# Reading a nanobody interface on a DUF3558 protein

Our target is a DUF3558 domain-containing protein from the Terrabacteria group, possibly just one domain of it. The site is mostly loops and short strands, where charged side chains sit among leucines, prolines and glycines.

Here is the target: MPSSQPRTSRWAIVVLTALAVTSCHVPNTAAPAPSTAPGDLPVGTSSAAMPKPDTCKLGTRDGQPLPDPHCTPGAVNPAVRQDTIKDTICKTGWTKTVRPPTSKTNTMKAASARSYDLAPGDKGEYDHLVSLELGGAPDDPRNLWVEPGTIPNPKDAVENKLHAAVCSGLIQLAPAQKAIAGNWVTAFDTVGLRVAGGKVCLRDKPTSCVNGHRGDEDGN

And here is our starting nanobody: QVQLVESGGGLVQAGGSLRLSCAASRSSIRILAFGWYRQAPGKQRELVADIDRRGSTNYADSVKGRFTIARDNAKNTAYLQMNSLKPEDTAVYYCNALTLSGASGVLWGQGTQVTVSS

We number each chain sequentially, without an antibody numbering scheme. All structures, and all verdicts on whether binding rises, falls or holds, come from computation rather than measurement.

At the outset, the binder's CDR1 and CDR2 loops supply salt bridges: R30 to target D122, D52 to target K57, and R53 to target D117. Its CDR3 pairs backbone to backbone with target K123 and G149, while framework residues Y37 and W108 rest on target D62 and G63. We compare each candidate with the reference, meaning the best design so far.

## 1. N96->L + A103->P

Relative to the reference, N96->L + A103->P makes the predicted interaction much weaker. In CDR3, N96 hydrogen-bonds to the backbone of target G63; leucine still lies there but cannot make that bond. Proline at 103 gives up a faint contact with target G149. Despite a new bond from binder R54 to target C56, links to target T60, K57 and G149 disappear, suggesting a wider disturbance.

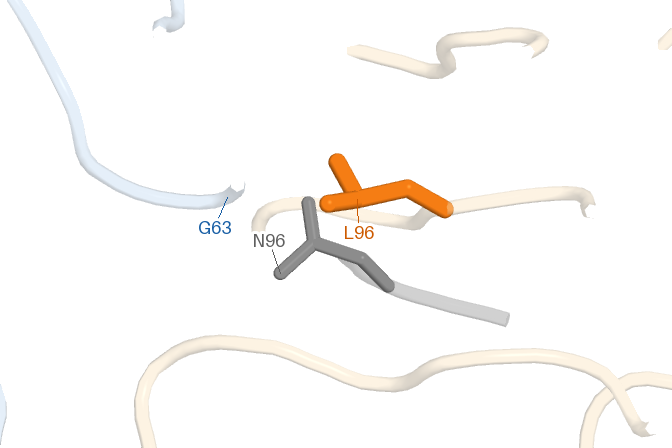
N96->L beside target G63, with the old side chain gray, the new one orange and target residues blue. In every panel, a dashed line is a polar contact in that particular model; a bond that most other predictions lack is treated as absent in the text.

## 2. L100->R + G105->F

The model suggests that L100->R + G105->F leaves affinity far lower than before. L100 normally packs against target L118 and D122, and G105 bonds to the backbone of target G149. This candidate has no reliable placement, so we can only guess that charge or bulk disrupts those CDR3 contacts.

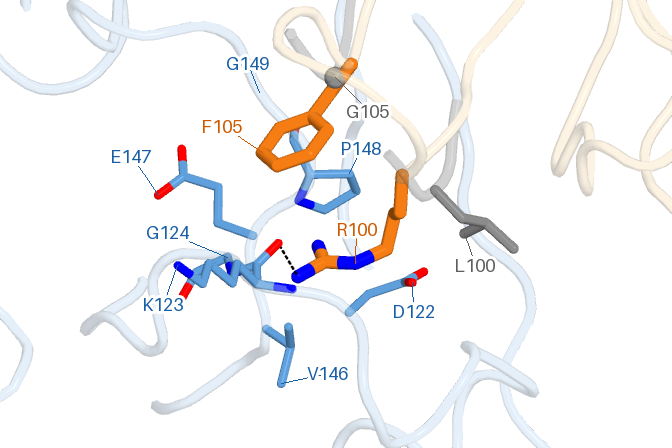
L100->R + G105->F near target D122, K123, G124 and V146 through G149.

## 3. R53->K + G105->H + V106->T

Here's what R53->K + G105->H + V106->T does: it sharply lowers predicted affinity. Lysine keeps the charge with which R53 meets target D117, but offers fewer hydrogen-bond donors. Histidine replaces the glycine beside target G149, and threonine adds polarity near target P65. The binding arrangement becomes uncertain, and we cannot single out a cause.

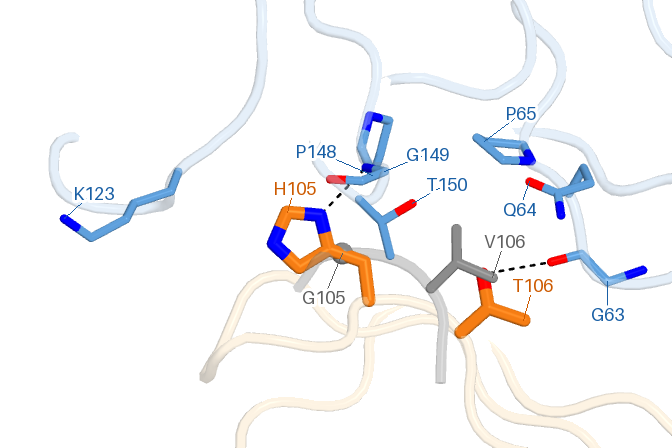
G105->H + V106->T near target G63 through P65, K123 and P148 through T150.

## 4. R30->K + R53->P

Against the reference, R30->K + R53->P weakens the computed interaction. K30 reaches the backbone of target D117 but drops the salt bridge to D122. P53 makes no lasting contact, so the bridge to target D117 goes too. Losing charge pairing along this acidic loop is a plausible explanation.

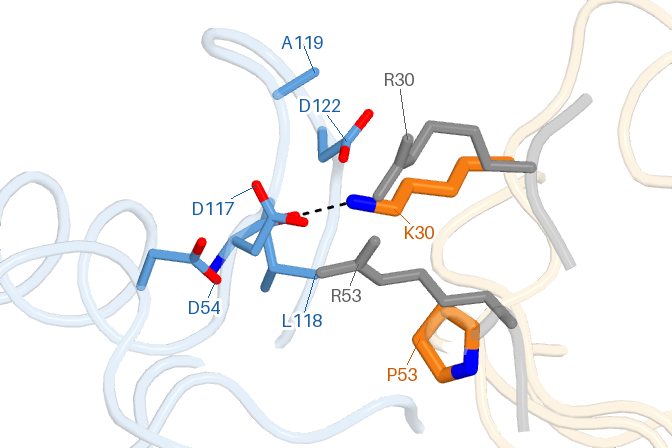
R30->K + R53->P with target D54, D117, L118, A119 and D122.

## 5. R30->L + L100->Y + G102->Q

For R30->L + L100->Y + G102->Q, the model suggests much lower affinity. Leucine cannot pair with target D122 as R30 does. Tyrosine enlarges the side chain facing target L118, and glutamine replaces a flexible CDR3 glycine that has no stable contact. With no trustworthy pose, these effects cannot be separated.

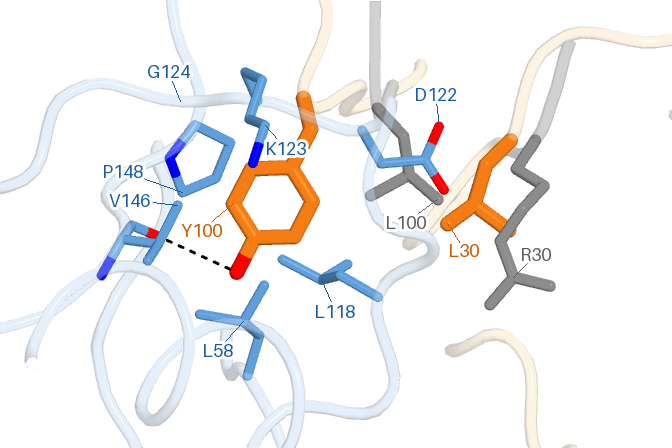
L100->Y + R30->L near target L58, L118, D122 through G124, V146 and P148.

## 6. S56->A + T99->D + G102->P

Here's what S56->A + T99->D + G102->P does: predicted affinity falls steeply. S56 only grazes target K57, T99 only grazes target P148, and G102 has no regular partner, so lost contacts explain little. The model finds no convincing placement; perhaps the added charge or rigid proline alters CDR3's shape.

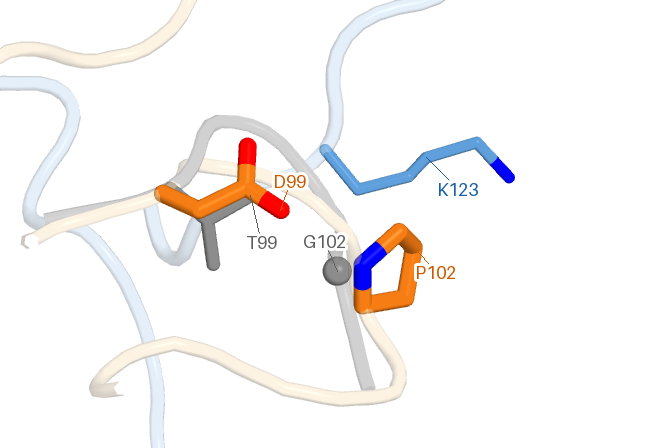
G102->P + T99->D with target K123.

## 7. L32->F + S56->Y

Relative to the reference, L32->F + S56->Y makes the modelled interaction far weaker. In CDR1, L32 rests on target L118, while S56 in CDR2 sits at the edge of target K57. Both become aromatic. Crowding is possible, but the pose is too uncertain to show it.

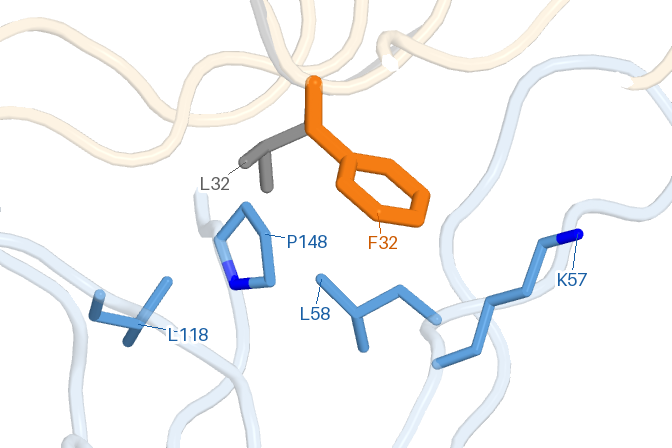
L32->F laid onto the earlier design's pose, with target K57, L58, L118 and P148.

## 8. S56->Q + G105->F

The model suggests that S56->Q + G105->F leaves affinity lower than before. Q56, like serine, merely brushes target K57. F105 finds nonpolar company in target L58, P65 and P148, but loses glycine's backbone bond to G149. The binder shifts, and its Y37 lets go of target D62 and G63. The new packing seems to cost more than it returns.

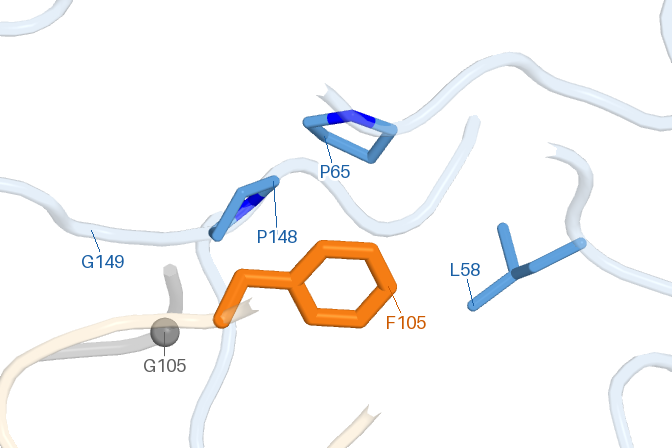
G105->F among target L58, P65, P148 and G149.

## 9. D52->T + S104->T

Now take D52->T + S104->T: it greatly lowers predicted affinity. Threonine at 52 removes the charge that pairs with target K57. At 104, it adds branching to a residue lightly touching target G149 and T150. Either could matter, and no dependable pose emerges to tell us which.

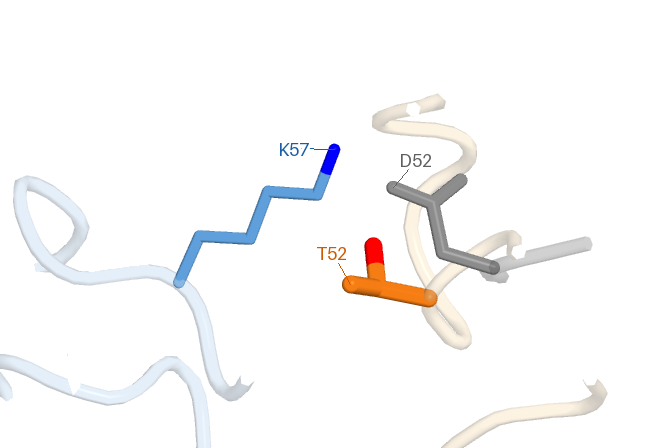
D52->T beside target K57.

## 10. D52->E + V106->Q

Compared with the reference, D52->E + V106->Q makes the predicted interaction much weaker. Glutamate keeps the charge facing target K57 but lengthens its reach. Glutamine puts a longer, polar chain where valine skims target P65 and P148. The placement is again unresolved, so keeping that charge does not suffice in this combination.

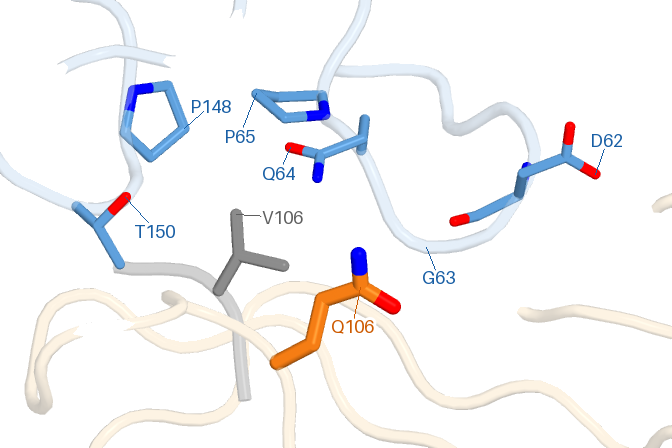
V106->Q near target D62 through P65, P148 and T150.

## 11. A33->F + D50->W + L100->F

The model suggests that A33->F + D50->W + L100->F leaves affinity far higher than before. Where alanine made no consistent contact, F33 covers target L58, G59 and T60. W50 trades a hydrogen bond to target T60 for packing against it. F100 keeps leucine's neighbors, target L118 and D122, and extends across K123, G124 and V146 through P148.

Broad rings suit such stretches of exposed backbone and nonpolar atoms. That added coverage probably outweighs losses such as binder N96's bond to target G63, though we cannot credit one ring alone. All three mutations enter the new reference.

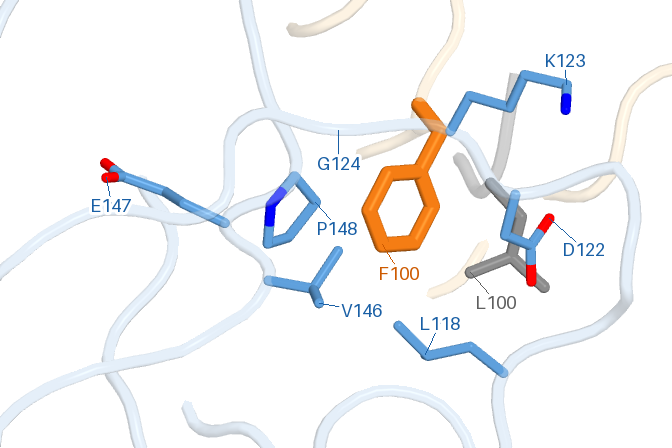
L100->F among target L118, D122 through G124 and V146 through P148.

## 12. R30->K + D52->Q + S56->E

Here's what R30->K + D52->Q + S56->E does: it keeps predicted affinity about the same. K30 preserves the salt bridge to target D122. Q52 gives up the bridge to target K57 and bonds to L58's backbone instead. Meanwhile, E56 turns serine's hydrogen bond with K57 into a salt bridge. Moving the charge appears to compensate, and we keep the existing reference.

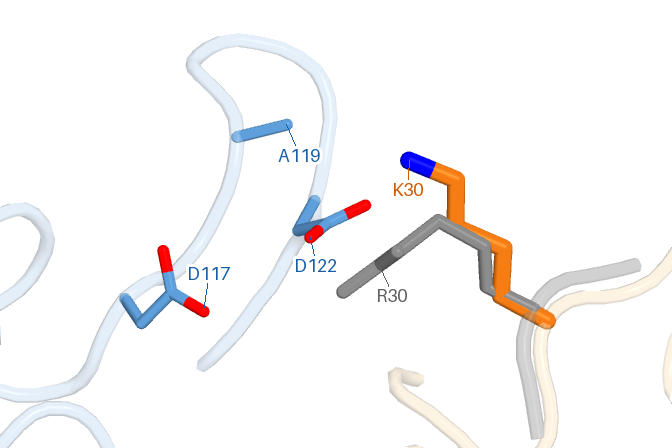
R30->K with target D117, A119 and D122.

## 13. L32->Y + S56->Q

Relative to the reference, L32->Y + S56->Q makes the predicted interaction stronger. Position 32 leaves target P148 to pack on L118 and D122, hydrogen-bonding to D122 and the backbone of A119. Q56 maintains the bond to target K57. Binder N96 regains its bond to target G63, although CDR3 loses backbone bonds to G149 and I151.

Tyrosine's ability both to pack and to bond may suit this polar loop. The phenylalanine in candidate 7 had a different partner mutation and background, so it does not isolate the hydroxyl's role. We carry both mutations forward.

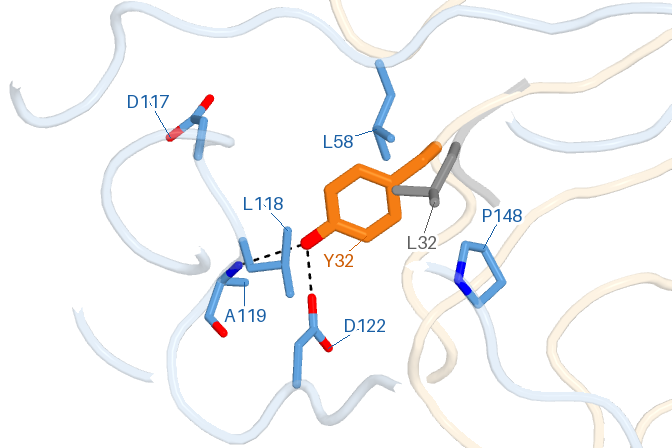
L32->Y with target L58, D117 through A119, D122 and P148.

## 14. T99->S + F100->Y

The model suggests that T99->S + F100->Y leaves affinity higher than before. S99, like threonine, hardly meets target P148. Y100 keeps the ring's packing and the backbone bond to target K123, and adds a hydrogen bond to V146's backbone. Binder G102 now bonds to target K123 and A103 packs on I151, while Y32 loses its bond to A119.

The new hydroxyl is a likely contributor, though serine may help shape the loop. Tyrosine also appeared in candidate 5, so its setting evidently matters. Both mutations join the reference.

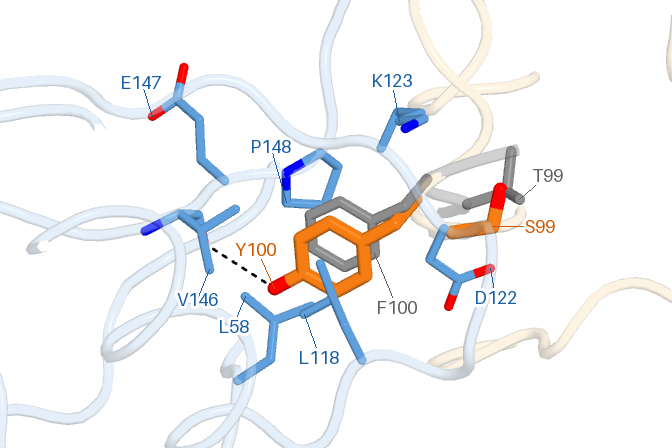
F100->Y + T99->S with target L58, L118, D122, K123 and V146 through P148.

## 15. F33->W + R53->Y + L98->M

Here's what F33->W + R53->Y + L98->M does: it sharply reduces predicted affinity. W33 keeps target T60 but loses L58 and G59. Y53 replaces the salt bridge to target D117 with packing and a hydrogen bond. M98 spreads from target P65 to Q64 and P148, yet binder G102 and A103 lose their holds on K123 and I151. The altered side chains may unsettle an already close fit.

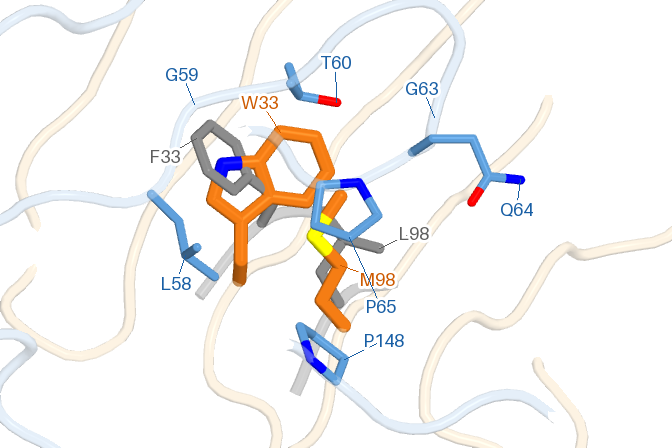
L98->M + F33->W with target L58 through T60, G63 through P65 and P148.

## 16. R30->Y + N96->D

Against the reference, R30->Y + N96->D makes the computed interaction much weaker. Tyrosine cannot reproduce the salt bridge R30 now makes with target D117. Aspartate lacks the donor group of N96, which bonds to target G63, and brings negative charge near target D62. Both are plausible costs, but there is no reliable pose to confirm them.

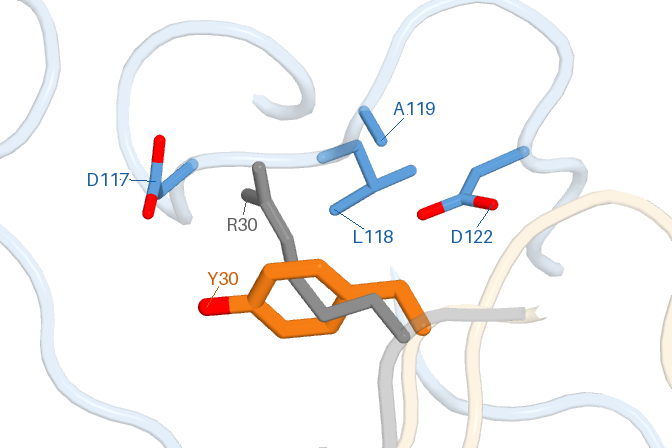
R30->Y laid onto the earlier design's pose, with target D117 through A119 and D122.

## What this target wants

Our best design is candidate 14, with a confidently modelled interface and much stronger predicted binding than the start. It carries L32->Y + A33->F + D50->W + S56->Q + T99->S + L100->Y.

Here is its sequence: QVQLVESGGGLVQAGGSLRLSCAASRSSIRIYFFGWYRQAPGKQRELVAWIDRRGQTNYADSVKGRFTIARDNAKNTAYLQMNSLKPEDTAVYYCNALSYSGASGVLWGQGTQVTVSS

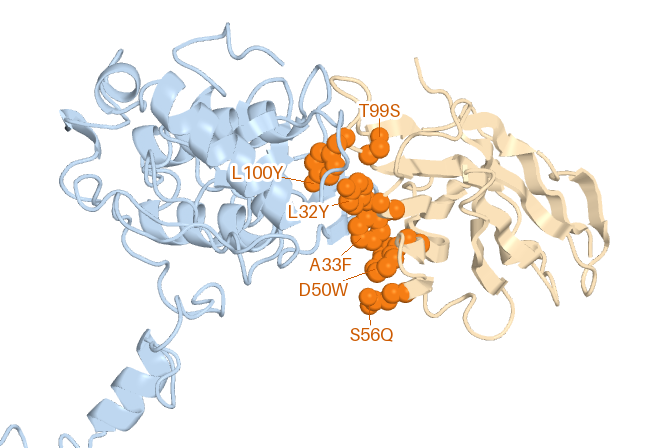
The final complex, with the target pale blue, the binder pale orange and side chains that differ from the start as orange spheres.

The predictions favor aromatic coverage at particular binder positions: F33 and W50 over the target strand at T60, Y32 against L58 and D117, and Y100 between the target segments carrying K123 and V146. Both tyrosines combine packing with hydrogen bonds to target backbone.

Around these rings, they favor positive charge at binder positions 30 and 53 facing the target's acidic loop, and an acid for target K57, supplied by D52 or apparently by E56. Binder N96 and Y37 hold target G63, L98 and V106 provide nonpolar packing on P65, and G102 and G105 pair with target backbone.

Because mutations came in groups, our cautions are inferences. The predictions discourage removing charge from binder positions 30 and 53, replacing N96's amide, or substituting the glycines at 102 and 105. They favor added bulk where it extends the packing while leaving the binder's overall placement intact.